# A nanobody against a Pseudomonas fimbrial subunit

The target is the CS1 type fimbrial major subunit from Pseudomonas.

Target sequence: MQGSFLRLSSVRKHFDVRHDSSAIEARLEAAPFLSNGRPGDDIALRVSFNGVELSPDITPRQVVSAADAMTGSRVLLQIDPVKPEGGYKPGDYSGNVLMLFSAKAPGE

Starting nanobody, numbered sequentially rather than by an antibody scheme: DVQLVESGGGLVQPGGSLRLSCAASESLSSDDNLAWYRQGPGEQRELVAVIFSGNIKLYADSVKGRFTISRDNAKNMVYLLMSNLRPEDTAVYYCNRYNSGPWGQGTQVTVSS

Here is the predicted structure of the unmutated complex.
């Protein structure tokens, strides 16, 4: 995800996600952000997967039902910048979003 | 450190099929998340498919319905079965742990009539 000075564009990307037996849950490995290399200029990111906002909370959230996972589901990854107070500072920004997926345990 | 070696690439006509293989130098845990990436000429490396712990599979939209990732733990192998290949699938394909390095040499896939 890259942008400059006045406004950052959202990232939208589709994936096909599947699992043969259970619902799929997801979380983020860490709070996501973009950096231009200067402390204090970081831009927080909001990440949604299949319409579900993800977080680094160790308790993952369901993103695909068992039924949809078994047939395969085309899902949208959306990454939006959270505009900081005072607006965006100039620079070349980059960062990583690491999603972690797990199968929902039966009977839980 | 685990080394992952890719093989199975080649020249294939559009609509054709290939199976790529990724051999691990030591046993892979069933908890390992394993991925195929590709890099076309002048392009950045992109994620193609991941097999997560619990056998959850994620595919880039561009390969949906055409590519299948799988693993064979008894053989310490990860596979990418590619079907209905298109010229835009031409790239060097890399196998690695999800979001990890270092990278191997990869295996070239060329789709051309």
């Amino acid at each position: 995800m890259q942008g400059s000075f006045l406004r950052l564009s959202s990232v939208r990307k589709h994936f096909d996600v599947r699992h043969d037996s259970s619902a799929i849950e997801a979380r983020l490995e860490a709070a996501p952000f973009l950096s231009n290399g200067r402390p204090g200029d970081d831009i927080a990111l909001r990440v949604s997967f299949n319409g579900v906002e993800l977080s680094p909370d160790i308790t993952p959230r369901q993103v695909v039902s068992a039924a949809d996972a078994m047939t395969g589901s085309r899902v949208l990854l959306q990454i939006d910048p959270v505009k900081p107070e005072g607006g965006y500072k100039p620079g070349d920004y980059s960062g990583n979003v690491l999603m972690l997926f797990s199968a929902k345990a039966p009977g839980e | 450190d685990v080394q992952l070696v890719e093989s199975g690439g080649g020249l294939v006509q559009p609509g054709g099929s290939l199976r790529l293989s990724c051999a691990a130098s030591e046993s892979l845990s069933s908890d390992d998340n394993l991925a195929w990436y590709r890099q076309g000429p002048g392009e950045q490396r992109e994620l193609v498919a991941v097999i997560f712990s619990g056998n959850i599979k994620l595919y880039a939209d561009s390969v949906k319905g055409r590519f299948t990732i799988s693993r064979d733990n008894a053989k310490n192998m990860v596979y990418l079965l590619m079907s209905n290949l298109r010229p835009e699938d031409t790239a060097v394909y890399y196998c690695n742990r999800y979001n990890s390095g270092p990278w191997g040499q990869g295996t070239q896939v060329t789709v051309s009539s």

All structures and binding outcomes here are computed predictions, not measurements.

## The side chains of CDR2 and CDR3

Trial 1 changes the binder's L to I at position 58, Y to D at 98 and N to G at 99. In the parent, the best design so far, L58 rests on target F15, V17 and F101. Binder Y98 and N99 touch target L98, and Y98 hydrogen-bonds to the target's M99 backbone. With these changes in place, the binder is predicted to fall far below the parent. No reliable pose emerges, perhaps because aspartate and glycine cover nonpolar surface poorly.

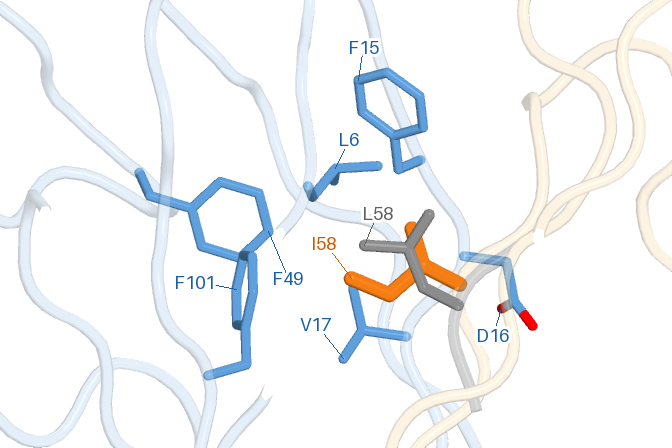
L to I at position 58, old side chain gray and new orange, with target F15, V17 and F101 in blue. In every panel, a dashed line is a polar contact in that particular model; the description keeps to bonds found in a majority of the models.

Trial 2 changes F to V at position 52, I to L at 56 and Y to K at 59. F52 touches target F101, and I56 sits against target H19, I24 and F101 through A103. Y59 pairs backbones with target D16 and leans on R18. The changes appear to impair predicted binding severely. The binder has no clear placement, possibly because the fit around target F101 is disturbed.

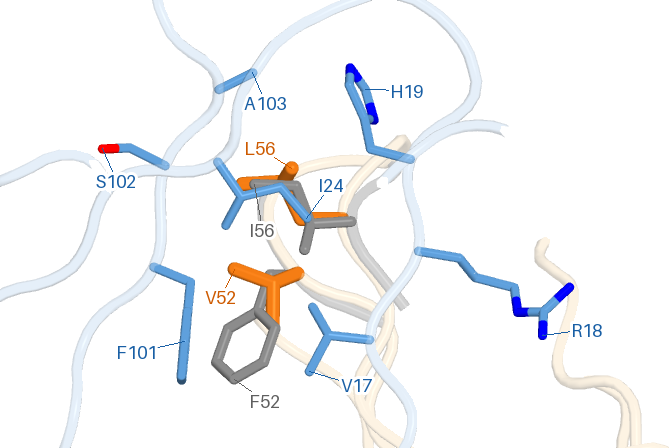
Changes to V52 and L56, overlaid on the parent's pose, near target I24 and F101.

Trial 3 changes I to T at position 56, beside target I24 and F101, and N to Q at 99, beside target L98. Predicted affinity weakens sharply, and the pose is uncertain. Threonine branches like isoleucine but is smaller and polar, which may not suit these nonpolar neighbours.

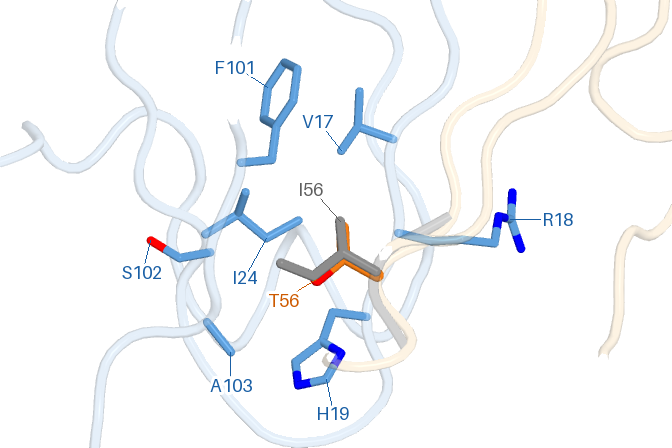
I to T at position 56, overlaid on the parent's pose, near target H19, I24 and F101.

Trial 4 changes G to T at position 54, N to S at 55 and L to G at 58. The G54 backbone hydrogen-bonds to target H19, N55 grazes target R18 through D20, and L58 covers target F15, V17 and F101. Computed affinity is far down, with no dependable pose. Removing the leucine side chain plausibly leaves that hydrophobic patch bare.

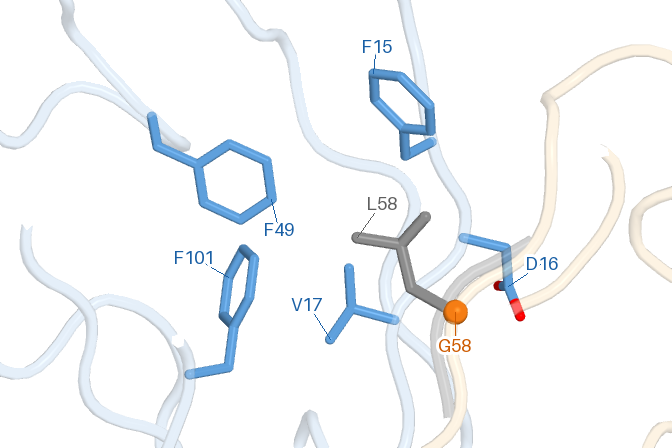
L to G at position 58, overlaid on the parent's pose, near target F15, V17 and F101.

Trial 5 changes F to R at position 52, I to L at 56 and Y to L at 59. The first two residues share target F101, while Y59 meets target D16 and R18. The modelled variant looks like a much worse binder than the parent. Its placement is unresolved, and charge beside target F101 is only one possible cause.

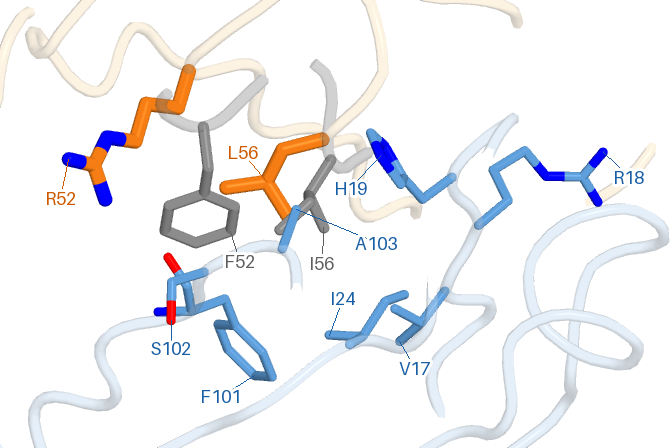
Changes to R52 and L56, overlaid on the parent's pose, near target I24 and F101.

Trial 6 alters the same contacts through F to Y at position 52, I to L at 56 and Y to W at 59. What follows is a large predicted loss, again without a trustworthy pose. Keeping both positions aromatic does not help, so suspicion falls on L56, shared with trials 2 and 5.

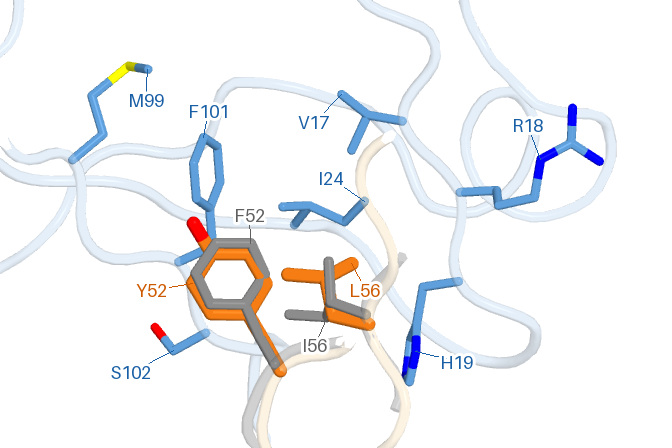
Changes to Y52 and L56, overlaid on the parent's pose, near target I24, M99 and F101.

## The paired strand and neighbouring contacts

Trial 7 changes Y to N at position 59, beside target D16 and R18, and N to M at 99, beside target L98. With both in place, the binder is expected to underperform the parent. Binder M99 still touches target L98, and N59 keeps the backbone bond but loses target R18. Leaving that arginine uncovered may be the cost, though the methionine could contribute.

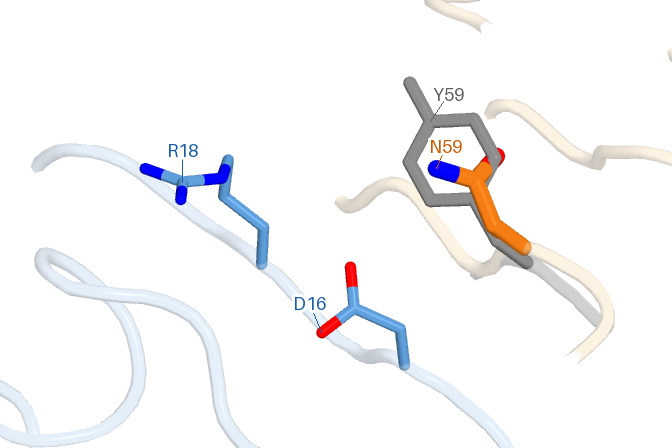
Y to N at position 59, with target D16 and R18.

Trial 8 changes K to L at position 57 and L to M at 58. K57 pairs backbones with target R18, and L58 lies on target F15, V17 and F101. The pair appears to improve predicted binding, and this variant becomes the parent. M58 keeps the leucine's partners, while L57 keeps the backbone bond and takes over from Y59 in packing against target R18. Leucine probably removes repulsion between positive charges, and flexible methionine may fit its patch better, but neither is tested alone.

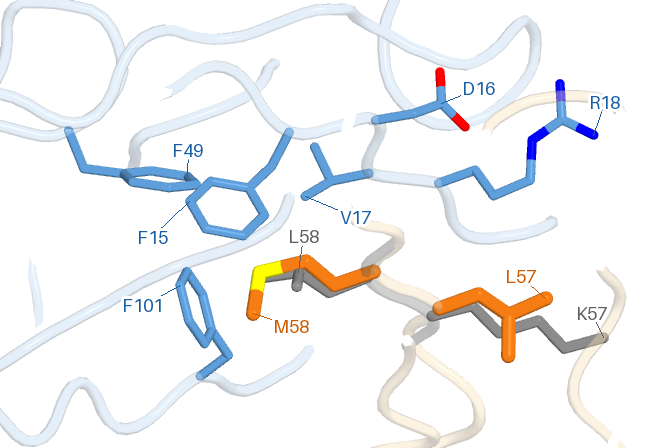
Changes to L57 and M58, with target F15, V17, R18 and F101.

Trial 9 changes Y to F at position 98, N to Q at 99 and G to S at 101. Binder Y98 and N99 touch target L98, Y98 also bonds to the target's M99 backbone, and binder G101 has no steady contact. Predicted affinity improves, and all three changes carry forward. F98 only brushes target M99, but Q99 keeps target L98 and hydrogen-bonds to the V97 backbone. Binder L47 now meets target F15. These gains may outweigh the lost tyrosine contacts.

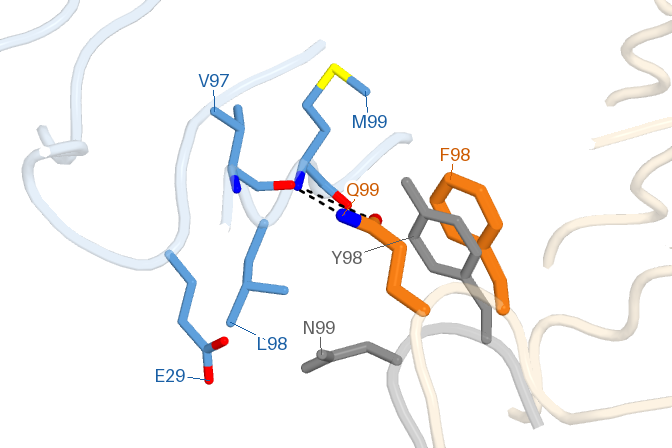
Changes to F98 and Q99, with target V97, L98 and M99.

Trial 10 changes G to L at position 54, L to I at 57 and Y to N at 59. Their backbones bond to target H19, R18 and D16, respectively, and L57 also lies against R18. Computed affinity drops steeply, leaving no credible pose. Bulk at 54 may crowd the turn, or the other changes may disturb strand pairing.

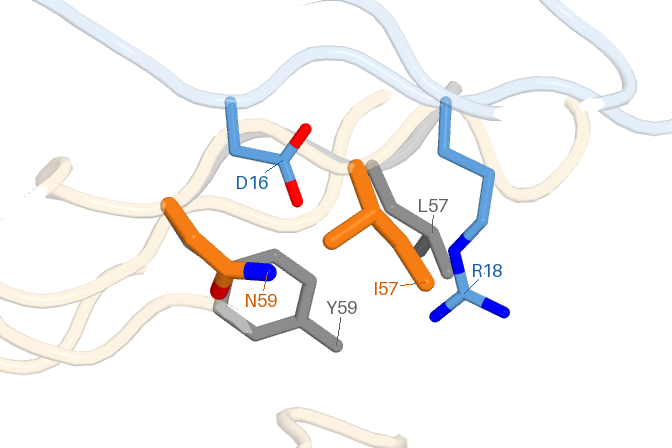
Changes to I57 and N59, with target D16 and R18.

## The CDR2 turn and its surroundings

Trial 11 changes G to S at position 54, N to G at 55 and S to G at 100. G54 bonds to target H19, N55 skims target R18 and H19, and binder S100 has no steady partner. The modelled variant looks like a better binder than the parent and replaces it. The changed residues keep their contacts, while binder F98 gains target F101 and Q99 loses its bond to target V97. The contacts do not clearly explain the gain; relocating the glycines may relax the loops.

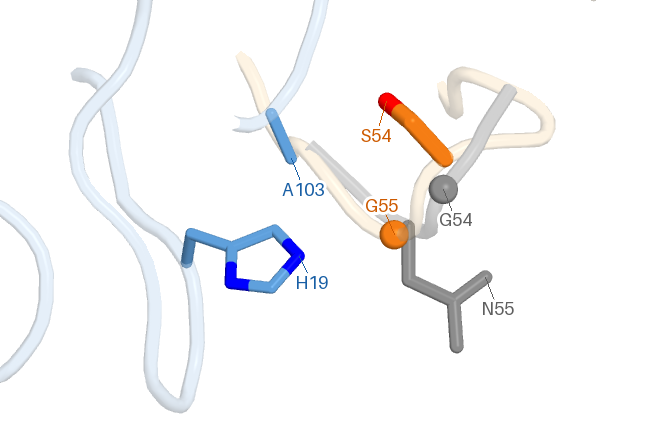
Changes to S54 and G55, with target H19 and A103.

Trial 12 changes G to S at position 55, which grazes target R18 and H19, and I to L at 56, which meets target I24, F101 and S102. The predicted result is severe impairment, with no settled pose. Leucine has isoleucine's size but branches farther from the backbone, so shape may matter here, although losing the glycine could also hurt.

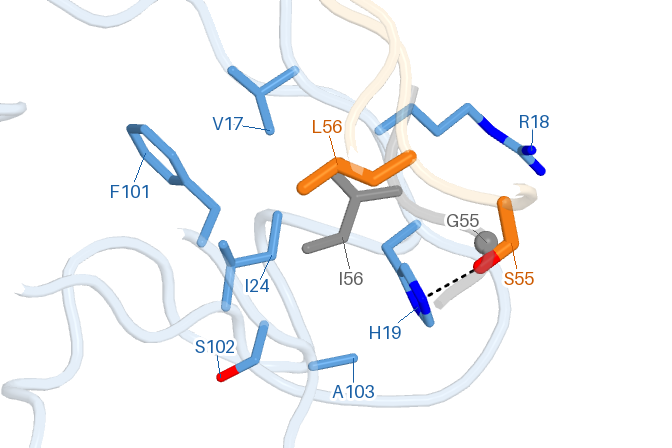
Changes to S55 and L56, with target H19, I24 and F101.

Trial 13 changes S to G at position 54 and Y to R at 59, whose backbones bond to target H19 and D16, respectively. With these in place, the binder is predicted to roughly match the parent, which stays. Both bonds persist, and R59 adds a salt bridge to target D16. Such bridges often gain little because both charges must give up water.

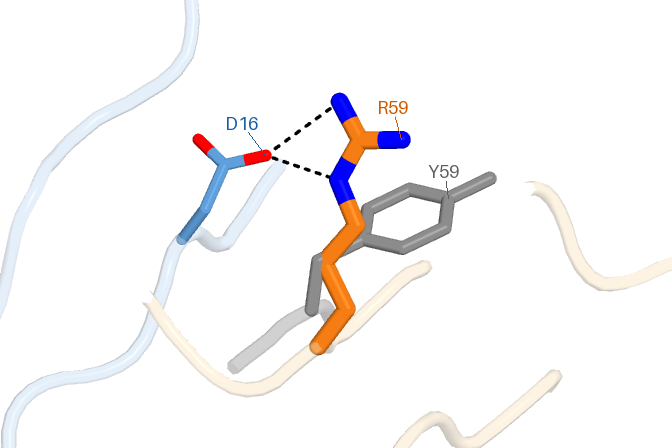
Y to R at position 59, with target D16.

Trial 14 changes S to G at position 54, L to K at 57 and F to Y at 98. The old residues contact target H19, R18 and F101, respectively. These changes appear to impair predicted binding. G54 and K57 keep their backbone bonds, but the packing at 57 and 98 is lost. Binder L47 also leaves target F15, and Q99 loses a bond to the target's M99 backbone. Since trial 13 tolerates G54, the other two changes are likelier causes.

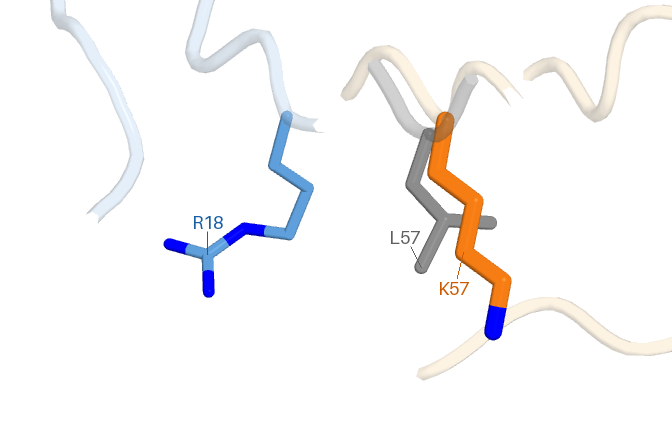
L to K at position 57, with target R18.

## Around target F101 and D16

Trial 15 changes F to K at position 52, G to T at 55 and M to W at 58. F52 touches target F101, G55 skims target R18 and H19, and M58 covers target F15, V17, F49 and F101. Predicted affinity weakens greatly. The binder moves: K52 meets target F33 and forms a salt bridge with D42, T55 touches target D42, and W58 rests on target S55 and P56. Charge and bulk probably spoil the original hydrophobic fit, and new contacts elsewhere need not mean progress.

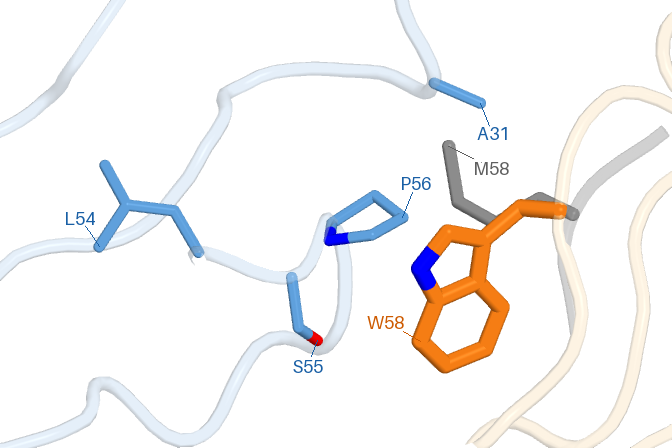
M to W at position 58, with the parent overlaid on the variant's pose, near target S55 and P56.

Trial 16 changes G to N at position 55, near target R18 and H19, and Y to R at 59, paired with target D16. Computed affinity is about flat, so the parent stays. N55 makes only glancing contact, and R59 again bridges to target D16. The retained backbone bond seems more important than the added charge.

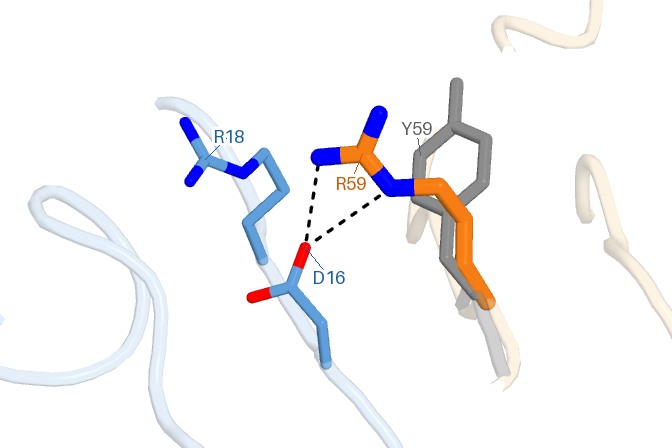
Y to R at position 59, with target D16 and R18.

Trial 17 changes G to N at position 55, I to L at 56 and F to D at 98. G55 grazes target R18 and H19, while I56 and F98 both press on target F101. The modelled variant looks far worse than the parent and cannot be placed reliably. Trial 16 tolerates N55, which points toward altered shape at 56, charge at 98, or both.

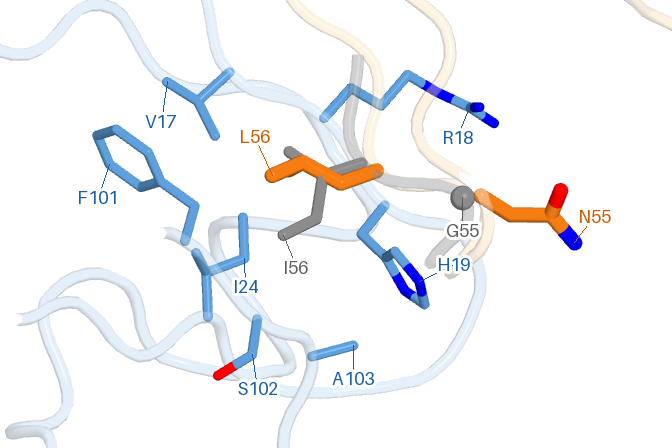
Changes to N55 and L56, with target H19, I24 and F101.

Trial 18 changes F to L at position 52, I to L at 56 and Y to L at 59. F52 and I56 touch target F101, and Y59 pairs with target D16. A large predicted loss follows, without a convincing pose. All three replacements are nonpolar, suggesting that hydrophobicity cannot substitute for shape.

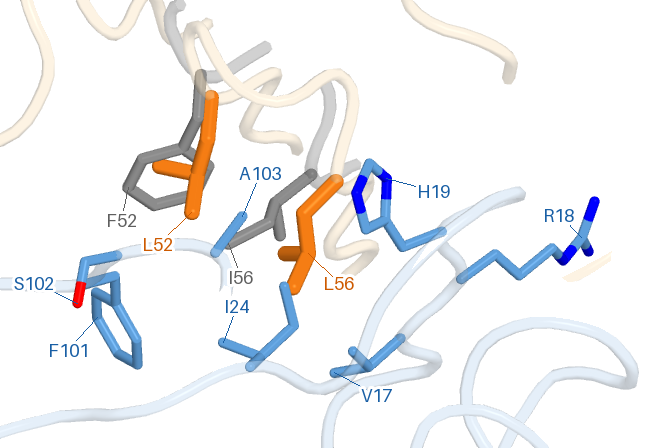
Changes to L52 and L56, with target I24, F101 and S102.

Trial 19 changes S to I at position 54, bonded to target H19, and M to H at 58, over target F15, V17, F49 and F101. With these in place, the binder is predicted to trail the parent badly. Its pose is uncertain; isoleucine may crowd the turn, and polar histidine may suit the patch poorly.

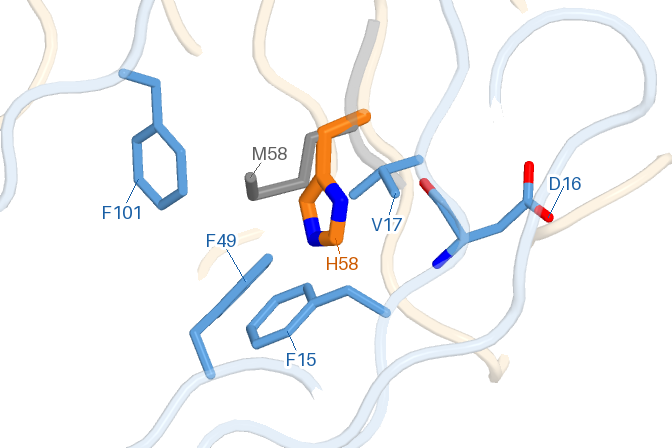
M to H at position 58, overlaid on the parent's pose, near target F15, V17, F49 and F101.

## The interface as a whole

The best design comes from trial 11 and includes the changes from trials 8 and 9. It is predicted to bind far better than the starting nanobody, with a confidently modelled interface.

Final sequence: DVQLVESGGGLVQPGGSLRLSCAASESLSSDDNLAWYRQGPGEQRELVAVIFSSGILMYADSVKGRFTISRDNAKNMVYLLMSNLRPEDTAVYYCNRFQGSPWGQGTQVTVSS

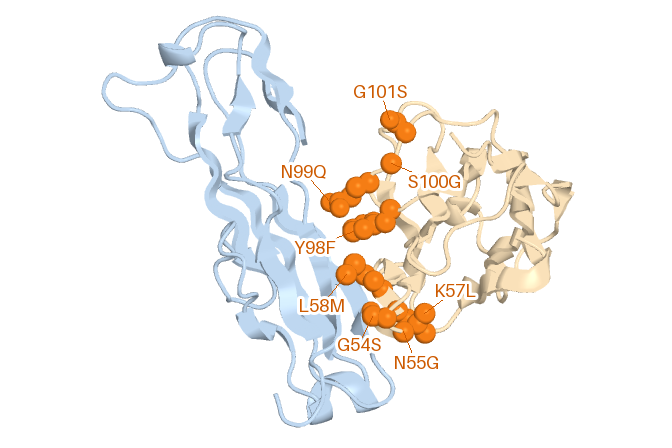
The final complex, target pale blue and binder pale orange, with side chains that differ from the start as orange spheres.

The predictions favor a binder that pairs backbones with the target while covering its hydrophobic patch. Binder positions 57, 59 and 61 pair with target R18, D16 and H14, and binder D61 and K64 form salt bridges with target R74 and D16. Binder F52, I56, M58 and F98 surround target F101, with M58 and L47 also covering target F15. Binder Q99 rests on target L98 and bonds to the target's M99 backbone.

The favored side chains are phenylalanine at 52 and 98, isoleucine at 56, leucine at 57, methionine at 58 and glutamine at 99. The turn accepts serine or glycine at 54 and glycine or asparagine at 55, while 59 accepts tyrosine or arginine.

The predictions argue against replacing F52 or I56, adding bulk at 54, putting aspartate at 98, or using glycine, histidine or tryptophan at 58. Because every trial combines changes, each preference remains an inference.